# Nanobody edits against a DUF6881 domain-containing protein

The target is a DUF6881 domain-containing protein from Zooshikella ganghwensis.

Target sequence: MNYIKARWLHSDKDYPYLIYSEFSEDRYETRKVEVFYNNEYGFASEYKHTAKTRLGLAPIPSIQELQSNPEFEVGILTKEQFENIWITAINQ

Starting nanobody, numbered sequentially along the chain: QVQLVESGGGLVQAGGSLRLSCAASGFTSYPYYMYWYRQAPGKEREWVAAIDVIWAGAEYADSVKGRFTISRDNAKNTVYLQMNSLKPEDTAVYYCYVYDDDDYWGQGTQVTVSA

A model of the two together, with the target as the first chain:
Amino acid sequence: MNYIKARWLHSDKDYPYLIYSEFSEDRYETRKVEVFYNNEYGFASEYKHTAKTRLGLAPIPSIQELQSNPEFEVGILTKEQFENIWITAINQ
Amino acid sequence: QVQLVESGGGLVQAGGSLRLSCAASGFTSYPYYMYWYRQAPGKEREWVAAIDVIWAGAEYADSVKGRFTISRDNAKNTVYLQMNSLKPEDTAVYYCYVYDDDDYWGQGTQVTVSA
Repeated sequence: MNYIKARWLHSDKDYPYLIYSEFSEDRYETRKVEVFYNNEYGFASEYKHTAKTRLGLAPIPSIQELQSNPEFEVGILTKEQFENIWITAINQ
Repeated sequence: QVQLVESGGGLVQAGGSLRLSCAASGFTSYPYYMYWYRQAPGKEREWVAAIDVIWAGAEYADSVKGRFTISRDNAKNTVYLQMNSLKPEDTAVYYCYVYDDDDYWGQGTQVTVSA
């Protein structure tokens, strides 16, 4: 499993500004957390999701592709860092 | 209200290229995924490509892999389908599709590929 955090640089308050993703070796998301400007958390997994958040249907682009995209500031997470955000999101 | 408007269809010779656009408006929240489907005369509508609006990750039907490229420009709320190496069997009406609590379909744009 791989873990990333992205700050999505945009001005539209209806979109999340932070995205945390867990994805498999084939780069399909298995869990996701999104943070919205009102500090609401969205989450998604195979079994459960909040209204605004869904797992991607396509593989996540490579880290190099994401880092070259001016819309994102992307970093790698540890599993523990992702789990902390996940627990926060599901307990909202 | 959500509206999807396709454009860029037309008549092209086999081996040629076309670029389709789908302009989206009226969302109460961002679309999660945007899709292209197509329907040839007398056939069922079939999935062609999908894009994750957030990550820009893409998936393709086997019949179009390596020839078609889906992309997006969120500043314009627009998704593109670049179609290269077109074949007569790509002849169809191409539809943009979004799921956002309900199914939303565009009206479609005709692509005709002549031999």

All structures and changes in binding described here are computed predictions, not experimental observations.

## G57F

The G57F variant is predicted to bind worse than the starting nanobody. In the binder's CDR2, G57 only grazes target A58, P59 and P61. The variant cannot be placed reliably on the target, but a phenyl ring may be too bulky for a spot where the loop passes so close.

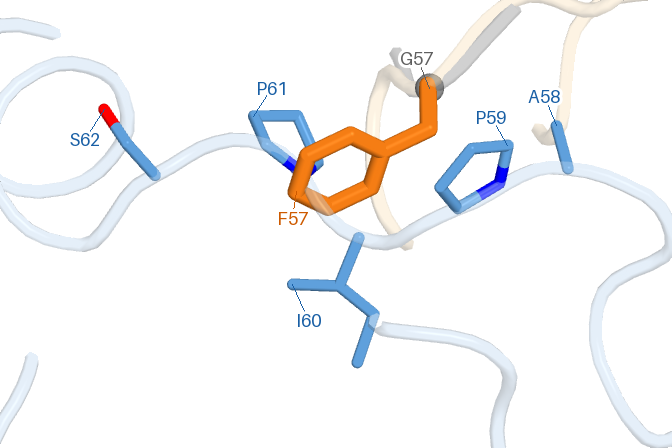
G57F, overlaid on the parent's pose near target A58 to S62, with the old side chain in gray, the new in orange and target residues in blue. Each close-up shows one of several predicted models, with close polar atoms joined by dashes; the text counts only contacts that most of the models share.

## W55L

Predicted affinity falls with W55L. The binder's CDR2 tryptophan nestles among target I4, A6, I19, I60, L66 and F72 and hydrogen-bonds to target E29. No dependable pose emerges with leucine, which presumably fills less of this hydrophobic pocket and has no side-chain donor for the glutamate.

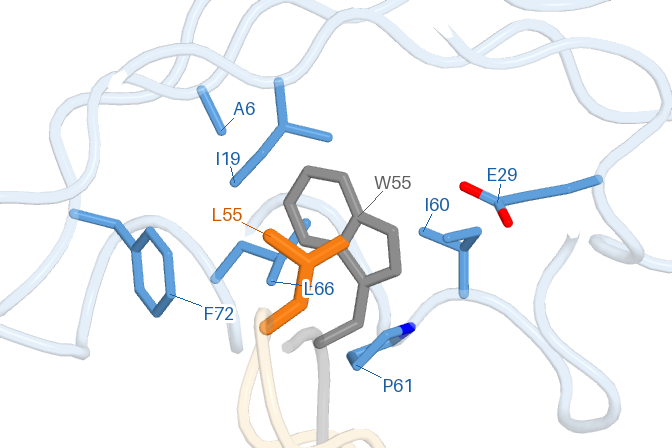
W55L with target A6, I19, E29, I60, L66 and F72.

## W55K and A58W

Together, W55K and A58W are expected to hurt binding. The first replaces the binder's pocket-filling ring with a charged chain, while the second enlarges a CDR2 alanine that merely brushes target A58 and P59. The binding mode becomes uncertain. Losing W55 could suffice as an explanation, so A58W cannot be judged separately.

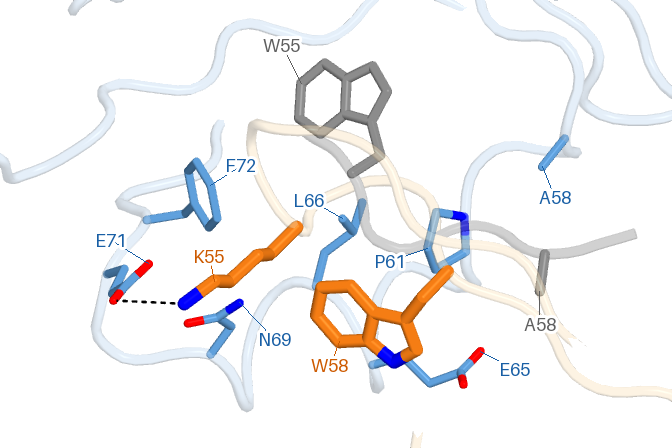
W55K and A58W with target A58, P61, L66 and F72.

## Y33K

Y33K yields a poorer predicted binder. In the binder's CDR1, Y33 lies along the target loop from R54 to L57 and hydrogen-bonds to the backbone of its R54, L55 and G56. The lysine variant has no trustworthy pose. A flexible cation is probably a weak substitute for a flat ring with a hydroxyl, particularly near the positive charge of target R54.

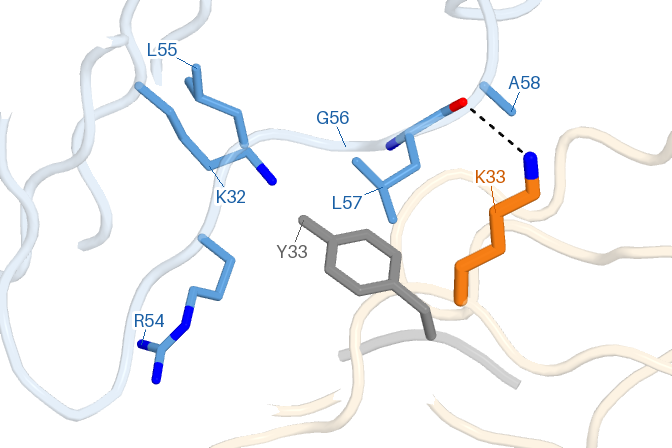
Y33K with target K32 and R54 to A58.

## Y33N and G57I

The variant combining Y33N and G57I is inferior by the score, and its placement is unresolved. Asparagine at binder position 33 can form hydrogen bonds but lacks tyrosine's reach along the target loop. Isoleucine adds bulk where binder G57 skims target P59 and P61. Either edit could be responsible.

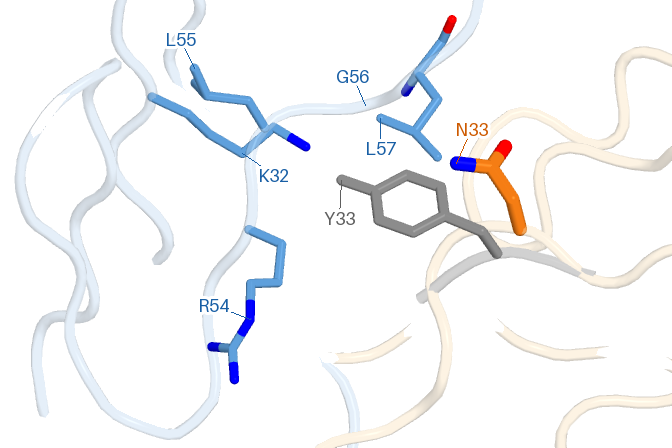
Y33N with target K32 and R54 to L57.

## G57S and E59V

Predicted affinity rises with G57S and E59V, and this variant becomes the parent sequence. In CDR2, the binder's S57 rests against target P61, which glycine only skirted. Binder V59 keeps glutamate's contact with target A58 but gives up target P59 and the contact and hydrogen bond with target Y28. Binder W55 gains contact with target E29 and P61, while binder Y33 loses its bond to the backbone of target G56.

A snugger seat for the tryptophan, or removal of a charge beside a nonpolar patch, may outweigh the lost bonds. The two edits share the credit.

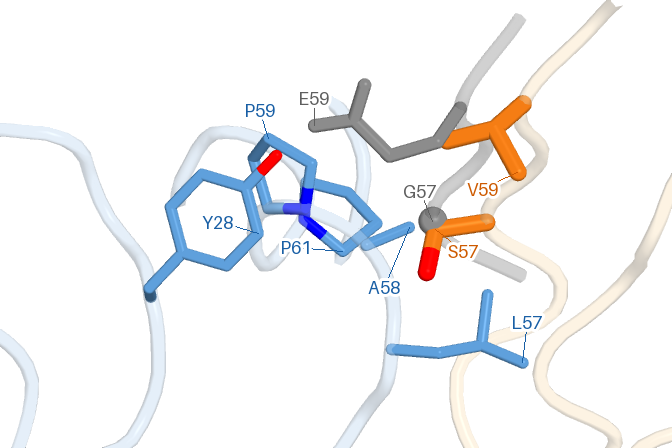
E59V and G57S with target Y28, A58, P59 and P61.

## Y35D and D52E

With Y35D and D52E, the nanobody is predicted to bind far worse. In the parent sequence, Y35 of CDR1 lightly touches target L57, and D52 of CDR2 sits near the like-charged target E29. The new contacts cannot be established. Plausibly, an acid is unwelcome beside the leucine, and lengthening the other acid does nothing to relieve repulsion.

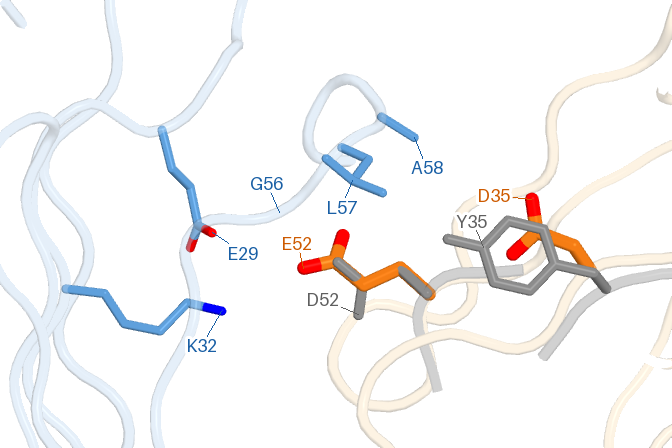
D52E and Y35D with target E29, K32 and L57.

## P31I

P31I is expected to help binding and is carried forward in the parent sequence. Proline and isoleucine at this binder CDR1 position both make only glancing contact with target Y15, so the contacts do not explain the gain. Removing proline's backbone constraint may let the loop settle more favorably.

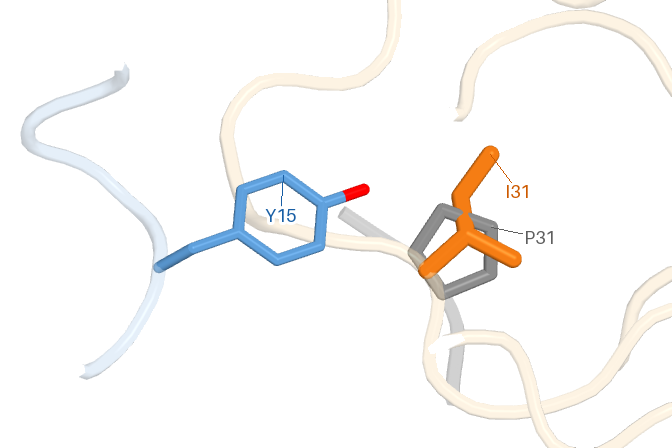
P31I with target Y15.

## Y32D, Y33I and I54W

Combining Y32D, Y33I and I54W makes a much poorer predicted binder, with no reliable docking arrangement. The binder gives up the Y32 ring against target R54, as well as Y33, which lines target R54, G56 and L57 and bonds to the backbone of target L55. Tryptophan may also crowd the space that binder I54, in CDR2, occupies beside target W8 and I19. These possible costs cannot be separated.

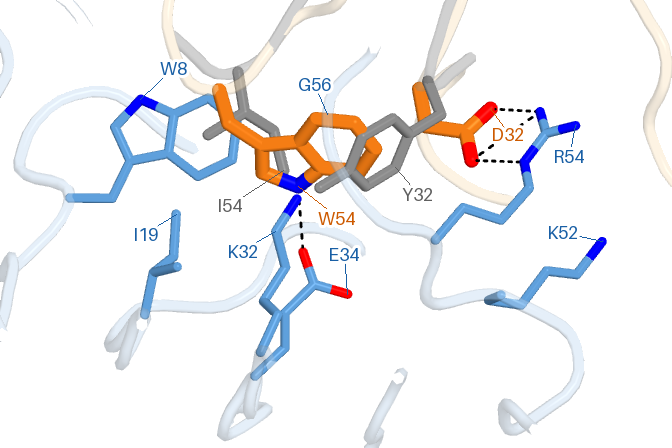
I54W and Y32D with target W8, I19, K52 and R54.

## Y32N, Y33L and I51L

Predicted affinity falls steeply with Y32N, Y33L and I51L. Binder N32 stays against target R54 and adds a hydrogen bond to the backbone of target K52. However, binder L33 retains only the contact with target L57, losing target R54, G56 and the bond to L55. Binder L51 lacks isoleucine's faint contact with target L57, and binder A50 and D52 also lose touch with that residue. The thinner coverage of the target loop probably outweighs the new bond.

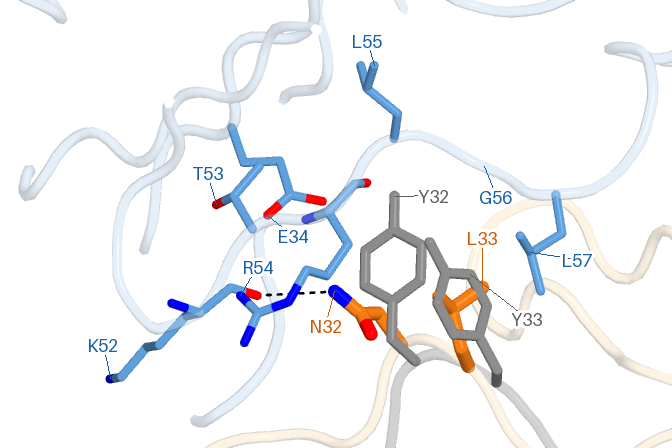
Y32N and Y33L with target K52 to L57.

## Y32V and Y35E

Y32V with Y35E is predicted to bind worse than the parent sequence. Binder V32 still meets target R54, but binder E35 drops tyrosine's contact with target L57, as do binder A50 and D52. The backbone hydrogen bond made by binder Y33 moves from target L55 to L57. Binder D101 gains a salt bridge to target R54, which apparently cannot make up for the lost packing around the leucine.

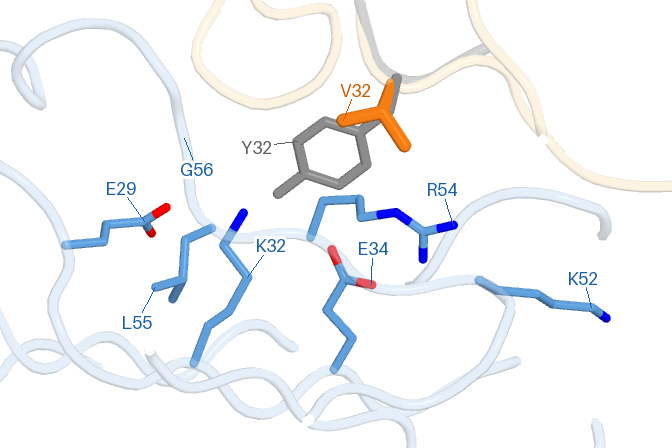
Y32V with target K52, R54, L55 and G56.

## T28L, Y30R and I54A

The variant carrying T28L, Y30R and I54A is predicted to bind far better and becomes the parent sequence. In CDR1, binder Y30 lay against target Y15, P16 and F36 and hydrogen-bonded to target E34. Arginine keeps the Y15 and P16 contacts, exchanges F36 for D14, forms a salt bridge with E34 and bonds to the backbone of target K52. Its long chain and positive tip seem well matched to a site that combines rings with acids.

Binder L28 brushes target D14, whereas threonine had no persistent contact. Binder A54 keeps target W8 but releases target I19. Elsewhere, binder I31 gains a backbone hydrogen bond to target Y15, and binder D52 loses contact with target L57. Arginine offers the clearest chemical explanation, although its contribution is not isolated.

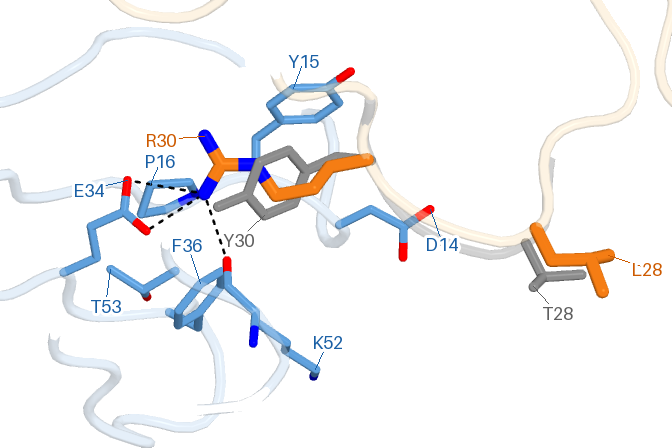
Y30R and T28L with target D14, Y15, P16, E34 and K52.

## Y32R, W55L and S57T

Y32R, W55L and S57T together are expected to hurt binding badly, and the pose is left in doubt. In the current parent sequence, Y32 lies along target K52, T53 and R54 and bonds to the backbone of target A51 and K52. Arginine would bring a positive charge to this already basic stretch, and threonine adds a branch beside target P61. W55L, unfavorable alone, again removes the binder's ring from the pocket.

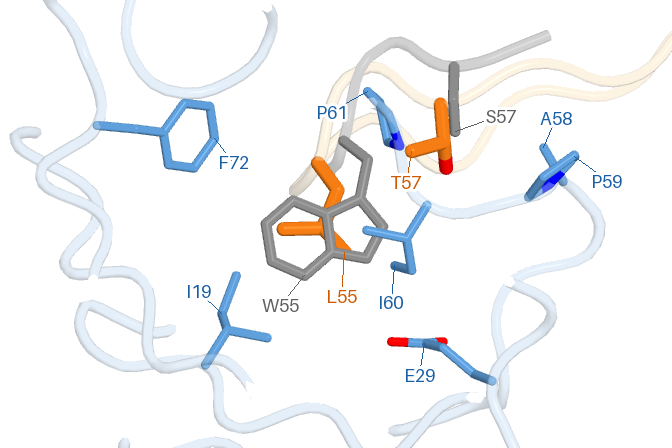
W55L and S57T with target I19, E29, I60, P61 and F72.

## R30W and Y32Q

The R30W and Y32Q variant is far inferior by the score. Binder W30 keeps target Y15, P16 and the K52 backbone bond and reaches target W8 and F36, but loses target D14 and the E34 salt bridge. Binder Q32 contacts target R54 and bonds to its backbone, abandoning tyrosine's hold on target A51 to T53. A backbone hydrogen bond to target Y15 disappears at binder I31 and appears at framework K76. The added aromatic contact seems insufficient to offset the combined losses.

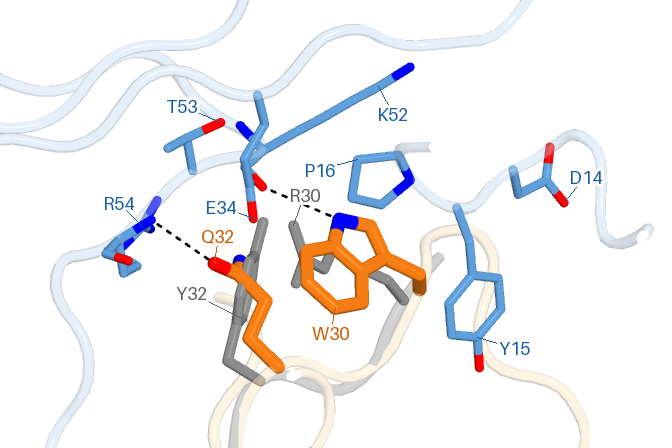
R30W and Y32Q with target Y15, P16, E34, K52 and R54.

## S57F

Predicted affinity falls sharply with S57F. The binder's serine fits against target P61, whereas the phenylalanine variant finds no convincing pose. Phenylalanine here is unfavorable in place of either glycine or serine, which suggests that there is little room.

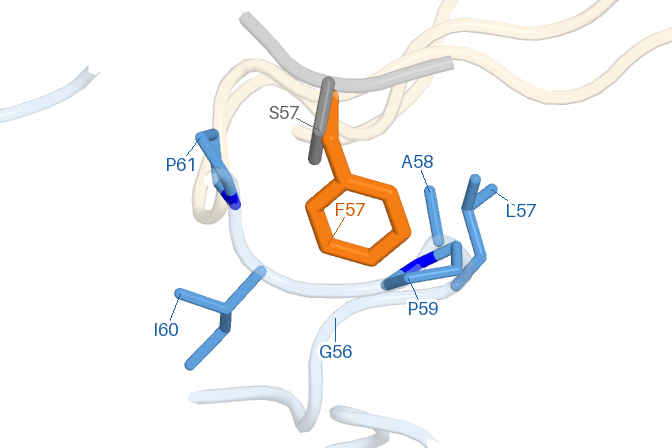
S57F, overlaid on the parent's pose, with target G56 to P61.

## S29P, Y32F and S57G

S29P, Y32F and S57G leave predicted affinity essentially unchanged, and the parent sequence is retained. The light contact at binder position 29, in CDR1, shifts from target D14 to Y15. Binder F32 preserves the packing along target K52 to R54 without tyrosine's hydrogen bonds, hinting that the ring matters more than the hydroxyl. Binder G57 only skims target A58, P59 and P61, and binder W55 loses its P61 contact.

Binder R30 leaves target D14 and approaches the like-charged target K32. Meanwhile, binder D52 moves away from target E29, meets target G56 and bonds to the backbone of target L57. Gains and losses may simply cancel.

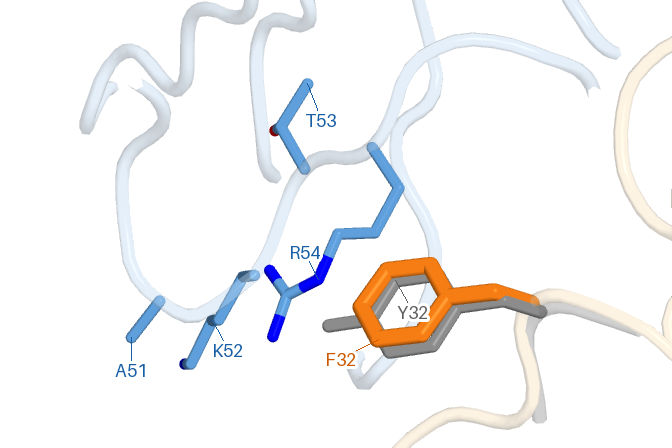
Y32F with target A51 to R54.

## D52E and V59A

D52E with V59A gives a much poorer predicted binder. Binder E52 reaches a salt bridge with target K32 but remains close to the acidic target E29, and binder A59 loses valine's contact with target A58. Binder Y33 gains a bond to the backbone of target L57, yet binder Y35 and A50 lose that leucine, and binder R30 loses target D14. The diminished packing probably costs more than the new polar contacts return.

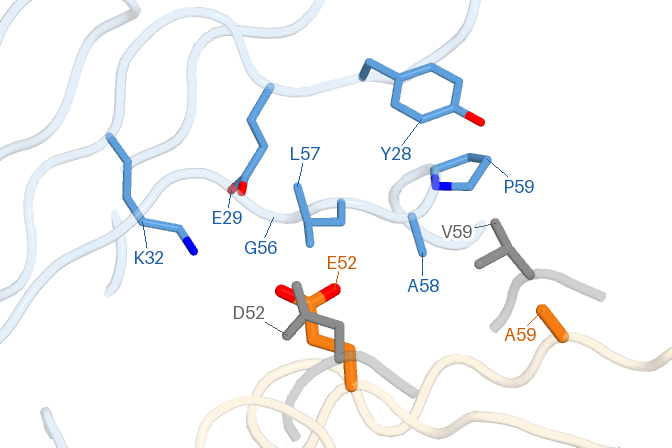
D52E and V59A with target E29, K32, A58 and P59.

## The resulting nanobody

The best design carries T28L, Y30R, P31I, I54A, G57S and E59V. It is predicted to bind far better than the starting nanobody, and its interface is modelled with confidence.

Final sequence: QVQLVESGGGLVQAGGSLRLSCAASGFLSRIYYMYWYRQAPGKEREWVAAIDVAWASAVYADSVKGRFTISRDNAKNTVYLQMNSLKPEDTAVYYCYVYDDDDYWGQGTQVTVSA

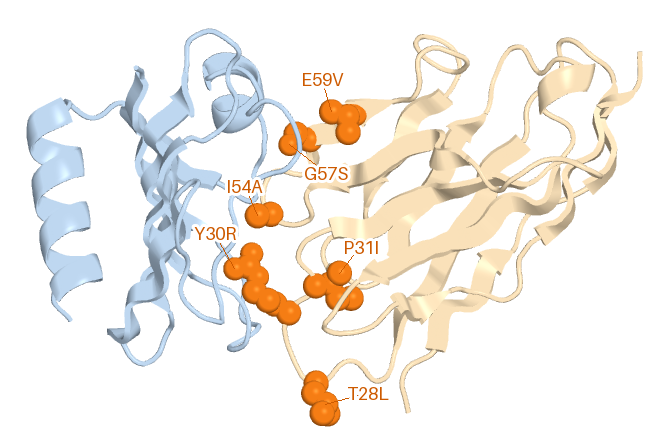
The final complex, with the target in pale blue, the binder in pale orange and side chains that differ from the start as orange spheres.

## What this target wants from a binder

The predictions favor tryptophan at binder position 55, filling the pocket of target I4, A6, I19, I60, P61, L66 and F72 while bonding to target E29. They also favor tyrosine at binder position 33, against the target loop from L55 to L57. Single edits support both choices.

Evidence from combined edits points to arginine at binder position 30, lying across target Y15 and P16 and pairing with target E34, and to an aromatic ring at binder position 32, along target K52 to R54. Binder Y35 and A50 cover target L57, and V59 meets target A58. Isoleucine is preferred to proline at binder position 31, while alanine suffices at 54 and serine or glycine suits 57. The binder's framework also takes part, with R72 pairing with target E71 and K76 resting against target W8, H10 and Y15.

The predictions disfavor bulk at binder position 57 and replacement of W55 or Y33. Acids at binder position 35 and glutamate at 52 also appear only in poorer predicted binders, though always alongside other edits. In these models, an extra salt bridge does not rescue a variant that gives up packing around target L57.